# Substitutions in a minibinder against peptide deformylase

The binder covered a surface of helices and loops on bacterial peptide deformylase, the enzyme that removes the formyl group from newly made proteins. Along this surface, acidic side chains lay among aromatic and aliphatic ones.

Target sequence: MAVQKVVTYGHKALREVCANITDFSNVDILINDLFDTMYEFDGIGLACNQIGINKRMFVVDITHTKECDTPLVFMNGKIEKGTGSCVDSEGCLSLPDIRINVERFDTITYSYVDENFEKCSKEFSGMLATVIQHENDHLDGKLITDYATPTDLLKYDKALKLMKSNNVR

Starting binder sequence: MILYEEFKNGREFKFERDPRLEKRFEYLQERKKKSGGKSGISEERKIKVTRWFLRLRARAENEDVKLDF

The predicted pose of the binder on its target:
Amino acid sequence: MAVQKVVTYGHKALREVCANITDFSNVDILINDLFDTMYEFDGIGLACNQIGINKRMFVVDITHTKECDTPLVFMNGKIEKGTGSCVDSEGCLSLPDIRINVERFDTITYSYVDENFEKCSKEFSGMLATVIQHENDHLDGKLITDYATPTDLLKYDKALKLMKSNNVR
Amino acid sequence: MILYEEFKNGREFKFERDPRLEKRFEYLQERKKKSGGKSGISEERKIKVTRWFLRLRARAENEDVKLDF
Repeated sequence: MAVQKVVTYGHKALREVCANITDFSNVDILINDLFDTMYEFDGIGLACNQIGINKRMFVVDITHTKECDTPLVFMNGKIEKGTGSCVDSEGCLSLPDIRINVERFDTITYSYVDENFEKCSKEFSGMLATVIQHENDHLDGKLITDYATPTDLLKYDKALKLMKSNNVR
Repeated sequence: MILYEEFKNGREFKFERDPRLEKRFEYLQERKKKSGGKSGISEERKIKVTRWFLRLRARAENEDVKLDF
């Protein structure tokens, strides 16, 4: 149970499509590492490939809001259905000081394996749906910069180039 | 993912006990047991989680906050 390093823009791990988890024997340690890391860096969600691990898992904690009263763990998740639309200004622990307006489904049906290793299919809406879609994108090698307008890209050009140059791999 | 706004300089959180925060500690305690950890989360870890919670609550509630680290 330890704070891990968060990889940043340009690191190969952020562009990998993460593999489904088939061996759950060490997952509890990894779950705890994700939460510790997320809390250390003031996040509300964190995916495995953001700490360099190629597994389809992420954690969410929005218990500071009225929307949810428990932290959540999602493994091997898939968006089965999405309806509605909302646009929010999103930040990312892997993209310090960058904010992109991203259009998301307002409501999703998400199938996944929970922290008790039980298969679930549930409907999520609001902030929770936005966070789930954001973290799910990470597992598919997608970043919020993929949604950036040309204006956003010009605004952040130097910061993105610097981060990419620091990730020479 | 982060959905938060930066808090500027000079703001301090007044320390309050919040039932949601206590539930958070209980959850972390159970997570530690599931990973084979020792009893109890450290006081240092409780401070970090408390700081996280209060900063995010303040952003969500749009209240003035002093961050003193």

Two helices of the 69-residue binder, the third and fourth, supplied most of the initial contacts. All structures and binding outcomes described here were computed, not measured. Each candidate was built on, and compared with, the working design, meaning the best one up to that point.

## S35A

Binder Ser35, in the third helix, lay against target Asp28 and Ile29 and hydrogen-bonded to Asn32. The binder bearing S35A was predicted to engage the target more tightly, and it became the working design. Alanine gave up the hydrogen bond, kept both packing partners and added target Met1. A small, helix-favoring side chain probably suited this spot better than a hydroxyl.

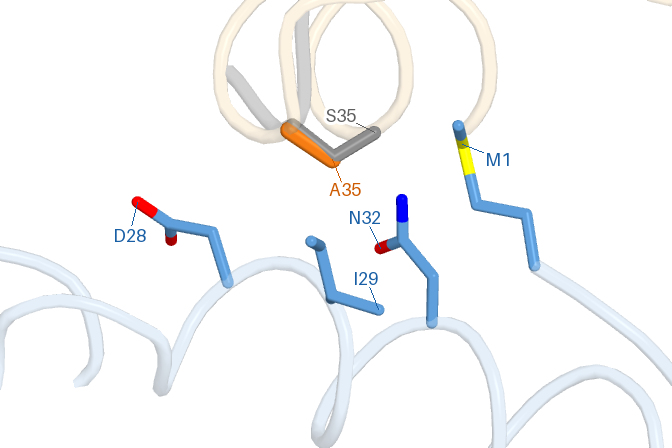
S35A beside target Met1, Asp28, Ile29 and Asn32, with the old side chain in gray, the new one in orange and target residues in blue. These views use one predicted model apiece and draw its polar contacts as dashes; some don't hold up in repeat predictions, and the text doesn't count them.

## Y27F and R31M

In the same helix, Tyr27 rested on target Phe35, Pro71 and Glu115 and hydrogen-bonded to the last. Arg31 formed salt bridges with target Asp28 and Glu115 and also contacted Ile31 and Asn32. With Y27F and R31M, predicted binding worsened. Both new residues still packed against the target, but the salt bridges and the tyrosine's hydrogen bond were gone. These polar losses were the likely cause, although the two substitutions could not be separated.

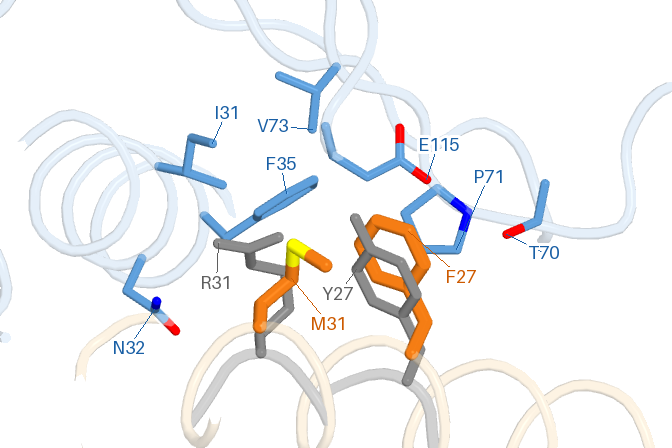
Y27F and R31M near target Ile31, Asn32, Phe35, Pro71 and Glu115.

## R59M and D68N

Arg59, in the fourth helix, only grazed target Asp42. Asp68, in the binder's C-terminal tail, made a backbone hydrogen bond with target Ile44 and a salt bridge with Arg99. In the R59M/D68N variant, the modelled association was about as strong as in the working design, which was retained. Met59 found no lasting partner, and Asn68 only brushed target Ile44, Gly91 and Arg99, suggesting that the tail's salt bridge contributed little.

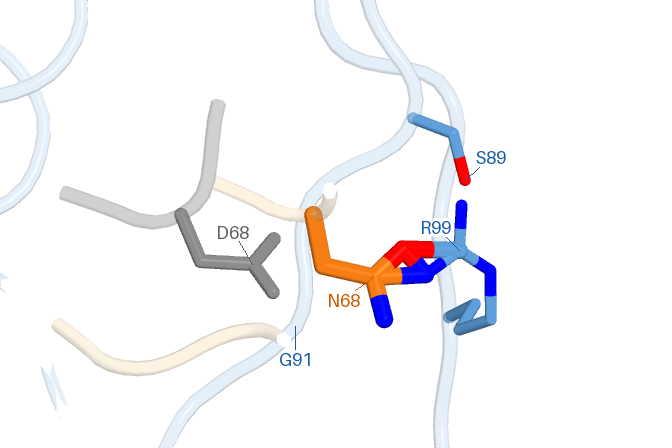
D68N near target Ser89, Gly91 and Arg99, with the earlier binder superimposed on the new pose.

## K34M

Lys34, in the third helix, lay against target Asp28, formed a salt bridge with Glu115 and hydrogen-bonded to Asn116. The effect of K34M was a far looser predicted hold. Methionine kept only the Asp28 contact, and binder Tyr27 and Arg31 also lost interactions with target Glu115. The lysine's charge appeared to support a whole network around that glutamate.

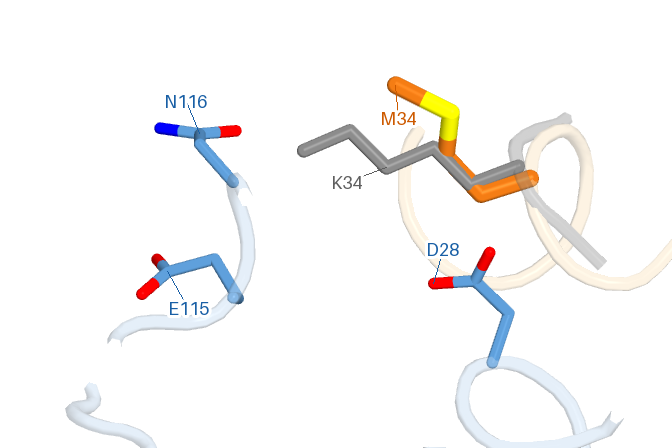
K34M near target Asp28, Glu115 and Asn116.

## R59H

This candidate replaced only Arg59, which had marginal contact with target Asp42. The binder bearing R59H was expected to engage the target about as tightly as the working design, and was not adopted. Histidine, like methionine before it, made no persistent contact, consistent with a position at the edge of the interface.

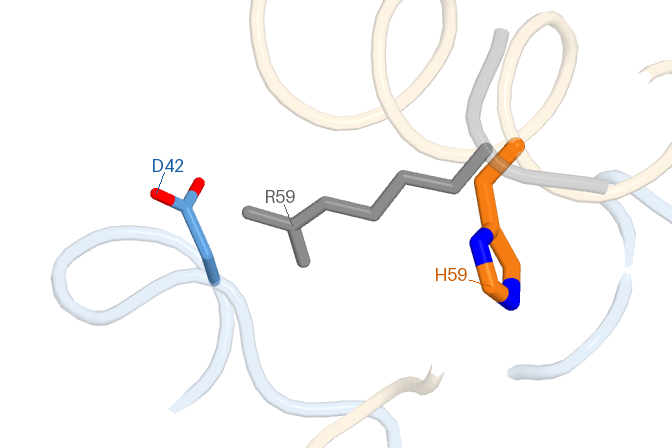
R59H with target Asp42.

## W52F and L56M

In the fourth helix, Trp52 packed against target Tyr39, Asp42 and Asp61 and hydrogen-bonded to the Gly43 backbone. Leu56 touched target Ile44 and His64. With W52F and L56M, the binder ended up far worse in predicted binding. The complex could not be modelled reliably, so new contacts were unknown. Phenylalanine lacks the indole's hydrogen-bond donor, a plausible liability, but this pair did not isolate it.

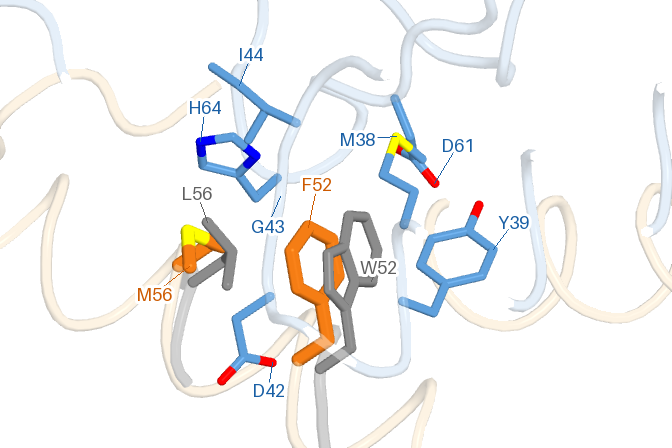
W52F and L56M near target Tyr39, Asp42, Gly43, Ile44, Asp61 and His64.

## R31N

Binder Arg31 bridged target Asp28 and Glu115 while contacting Ile31 and Asn32. In the R31N variant, the computed association was much weaker, and no dependable binding arrangement emerged. Asparagine is polar but short and neutral, and presumably could not link the two carboxylates.

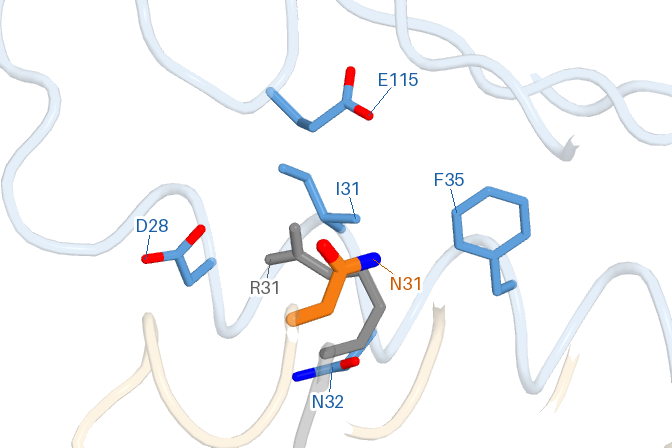
R31N near target Asp28, Ile31, Asn32, Phe35 and Glu115.

## K66R and F69M

In the tail, Lys66 lay against target Arg99. The terminal Phe69 packed among target Ile44, Glu90, Thr130, Val131 and His134, with backbone hydrogen bonds to Gly91 and Leu93. K66R and F69M together tightened the predicted hold, and both were carried forward.

Arg66 formed a salt bridge with target Asp88. Met69 kept the phenylalanine's partners except Thr130 and Leu93, and binder Leu67 gained contacts with target Asp88 and Glu90. The new charge pair or the more flexible terminal side chain may have seated the tail better, but neither was tested alone.

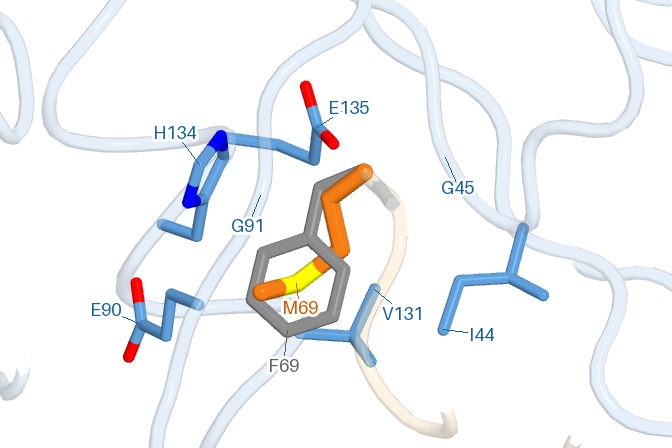
F69M among target Ile44, Glu90, Gly91, Val131 and His134.

## R20N and R45Y

Arg20, in the third helix, hydrogen-bonded to the backbone of target His64 and Thr65. Arg45, in the fourth, formed a salt bridge with target Asp36. The binder bearing R20N and R45Y was predicted to bind about as tightly as the working design, which stayed in place. Asn20 bonded to the target Thr63 backbone, while Tyr45 packed against and hydrogen-bonded to Asp36. Neutral polar contacts apparently compensated for the charged ones.

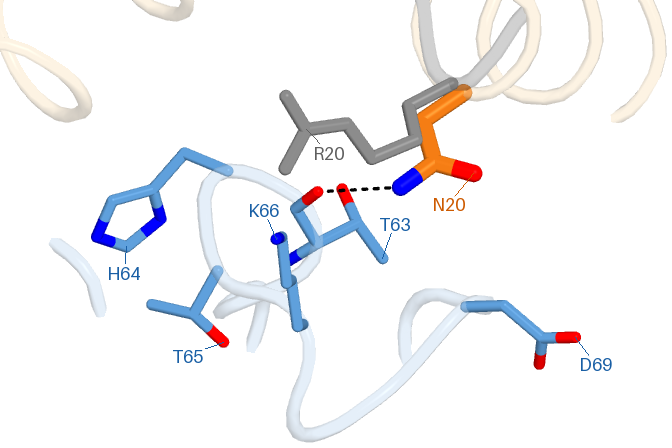
R20N beside target Thr63, His64, Thr65, Lys66 and Asp69.

## R31Y

This candidate put tyrosine in place of Arg31, the binder's link between target Asp28 and Glu115. With R31Y, predicted binding ended up far worse, and the model gave no trustworthy placement. Tyrosine, asparagine and methionine differ widely in shape but all lack a positive charge, which pointed to charge as a requirement here.

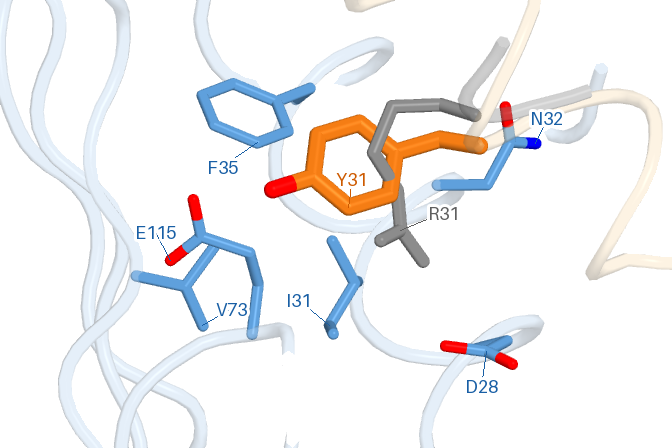
R31Y near target Asp28, Ile31, Asn32, Phe35 and Glu115.

## R57Y

Arg57, in the fourth helix, made only glancing contact with target His64. In the R57Y variant, the modelled association was weaker. Tyrosine had no stable partner, while binder Arg20 lost its bond to target Thr65 and Leu56 its contact with target Ile44. The effect may have been indirect, since the contacts at position 57 did not explain it.

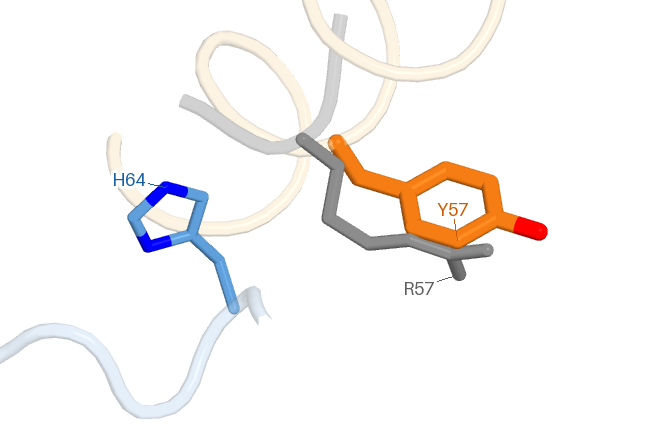
R57Y with target His64.

## R20A and R24F

Arg20 bonded to the backbone of target His64 and Thr65. One helical turn away, Arg24 touched target Tyr39, formed a salt bridge with Asp61 and hydrogen-bonded to Thr63. R20A and R24F together made the predicted hold far looser, leaving the binder's position uncertain. Lost hydrogen bonding at position 20, a bulky ring at position 24, or both could have been responsible.

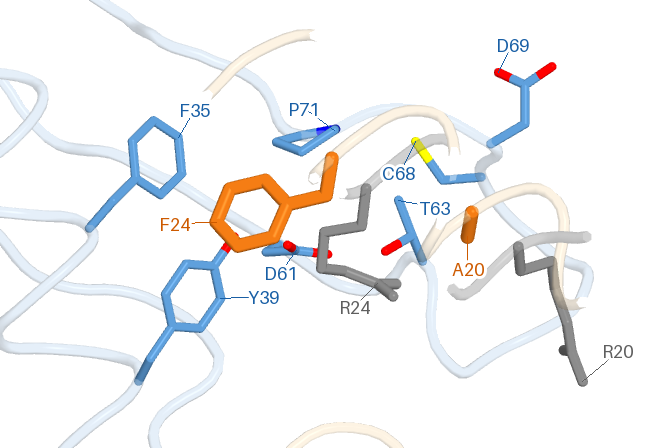
R20A and R24F near target Tyr39, Asp61, Thr63, Asp69 and Pro71, with the variant superimposed on the earlier design's pose.

## R24L

Here Arg24 was replaced alone, removing the side chain that contacted target Tyr39, Asp61 and Thr63. The binder bearing R24L was predicted to engage the target more tightly and became the working design. Leucine packed against target Pro71. A compact hydrophobic group seemed to suit this site better than the arginine, despite the lost salt bridge.

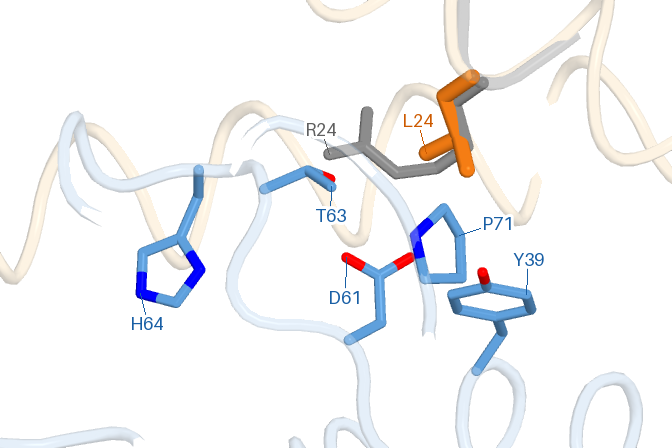
R24L near target Tyr39, Asp61, Thr63 and Pro71.

## W52F and R66N

Trp52 lay on target Tyr39, Asp42 and Asp61 and bonded to the Gly43 backbone; Arg66 now rested against target Arg99. With W52F and R66N, the binder ended up worse in computed binding. Phe52 remained well packed but lacked the hydrogen bond, and Asn66 scarcely reached the target. Binder Arg31 also lost its hydrogen bonds to target Asp28 and Asn32. Either substitution could have contributed.

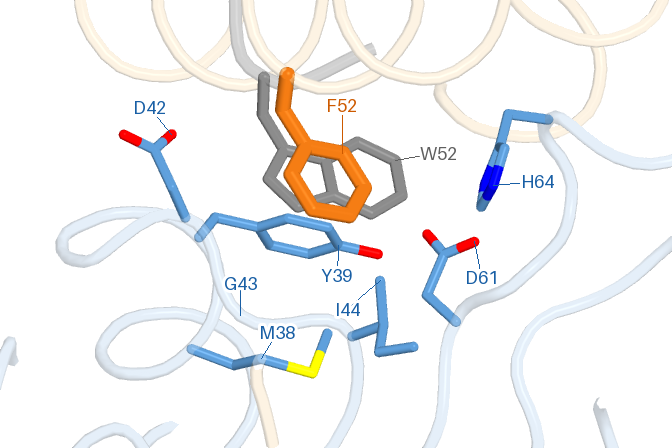
W52F among target Tyr39, Asp42, Gly43, Ile44 and Asp61.

## R20K and R45Q

Arg20 bonded to the target backbone at His64 and Thr65, and Arg45 paired with target Asp36. In the R20K/R45Q variant, the predicted association was about as strong as before, and the working design was kept. Lys20 bonded to the backbone of target Thr63, Thr65 and Cys68 and formed a salt bridge with Asp69. Gln45 made little contact, but binder Lys48 took over the pairing with target Asp36, probably offsetting the loss.

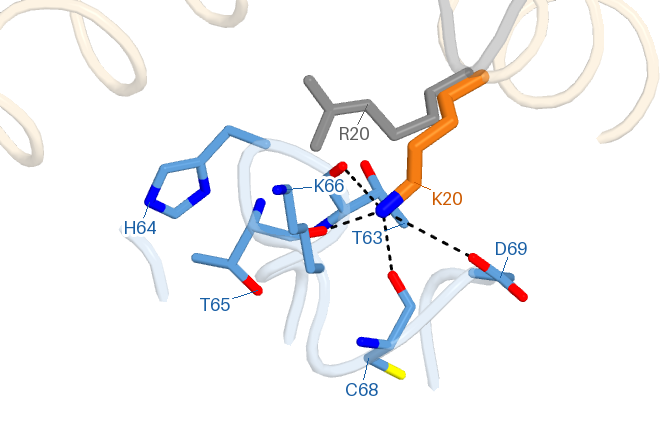
R20K beside target Thr63, His64, Thr65, Cys68 and Asp69.

## W52F

This candidate changed only Trp52, with its packing on target Tyr39, Asp42 and Asp61 and its bond to Gly43. W52F loosened the predicted hold. The smaller ring touched target Asp42, Gly43 and Ile44 but lost Tyr39, Asp61 and the hydrogen bond, and binder Arg31 again lost hydrogen bonds. The indole's donor group and breadth probably helped to position the binder.

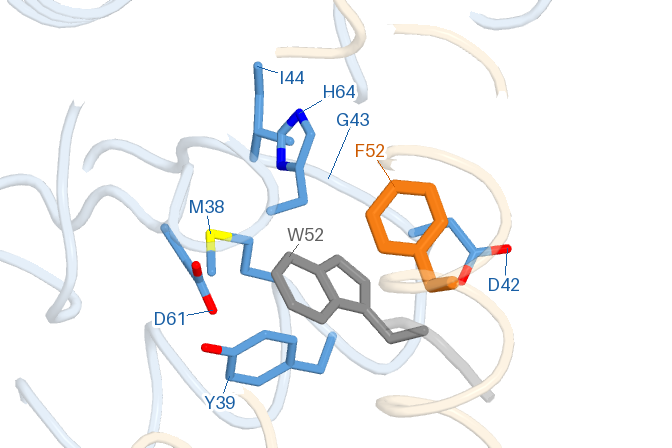
W52F near target Tyr39, Asp42, Gly43, Ile44 and Asp61.

## L56M

Binder Leu56 rested against target His64. The binder bearing L56M was expected to engage the target about as tightly as the working design, and was not carried forward. Methionine kept His64 and added target Asp42 and Ile44, without evident benefit. This tolerance implicated W52F in the earlier W52F/L56M result, although the background differed and W52F alone had cost less.

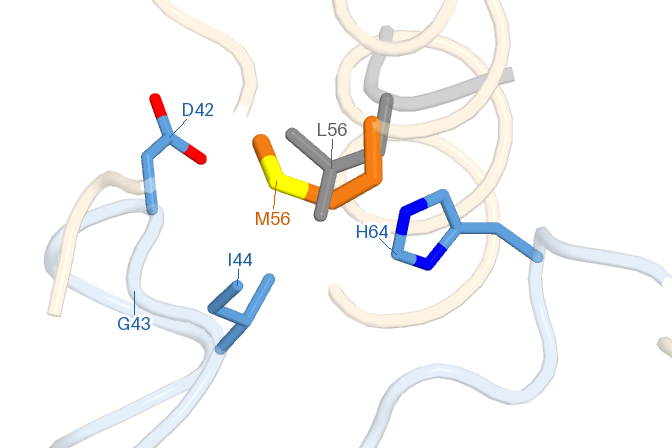
L56M near target Asp42, Gly43, Ile44 and His64.

## L24N

Binder Leu24 packed against target Pro71. With L24N, predicted binding worsened. Asparagine lost that contact and instead hydrogen-bonded to target Asp61 and Thr63, the arginine's former partners. Both polar residues thus ranked below leucine, suggesting that these bonds did not repay the cost of removing water from polar groups.

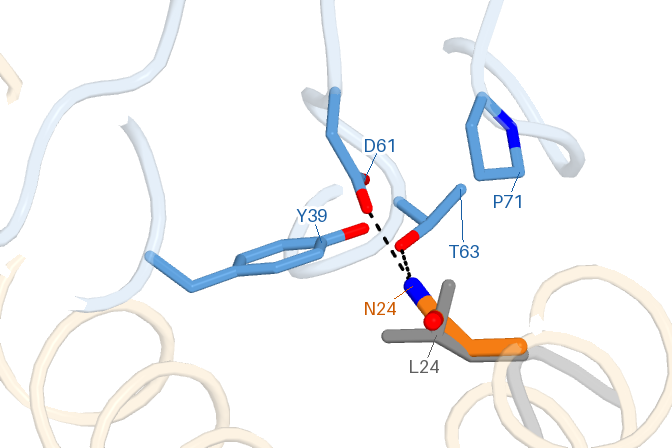
L24N near target Tyr39, Asp61, Thr63 and Pro71.

## Final design

The best design overall carried R24L, S35A, K66R and F69M. It was predicted to bind far better than the starting design, with a confidently modelled interface.

Final binder sequence: MILYEEFKNGREFKFERDPRLEKLFEYLQERKKKAGGKSGISEERKIKVTRWFLRLRARAENEDVRLDM

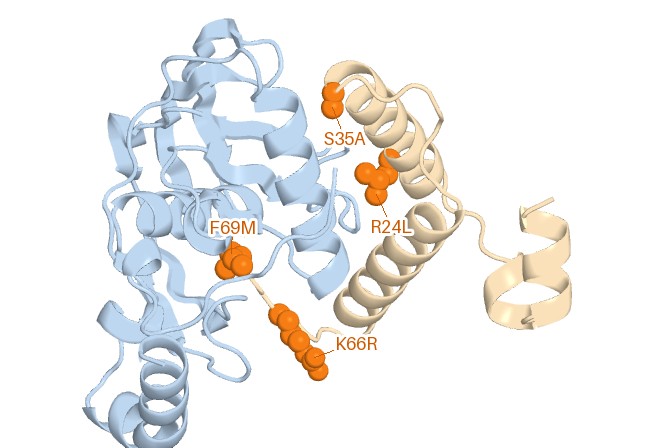
The final complex, with the target in pale blue, the binder in pale orange and side chains that differ from the start as orange spheres.

## What the target favors in a binder

The predictions favored long, positively charged side chains at binder positions 31 and 34, facing target Asp28 and Glu115, and tryptophan at position 52, covering target Tyr39 and bonding to the Gly43 backbone. They also favored leucine at position 24 against target Pro71 and alanine at position 35 beside target Ile29. Arg66 and Met69 in the tail were favorable as a pair, and Tyr27 was changed only alongside Arg31, so their individual contributions remained unresolved.

Binder positions 20 and 45 accepted other polar residues in the pairs tested, position 56 accepted methionine, and positions 59 and 68 also appeared permissive. The predictions argued against neutral residues at 31 or 34, phenylalanine at 52, polar residues at 24, tyrosine at 57 and the R20A/R24F combination. Extra hydrogen bonds or packing contacts did not by themselves improve predicted binding.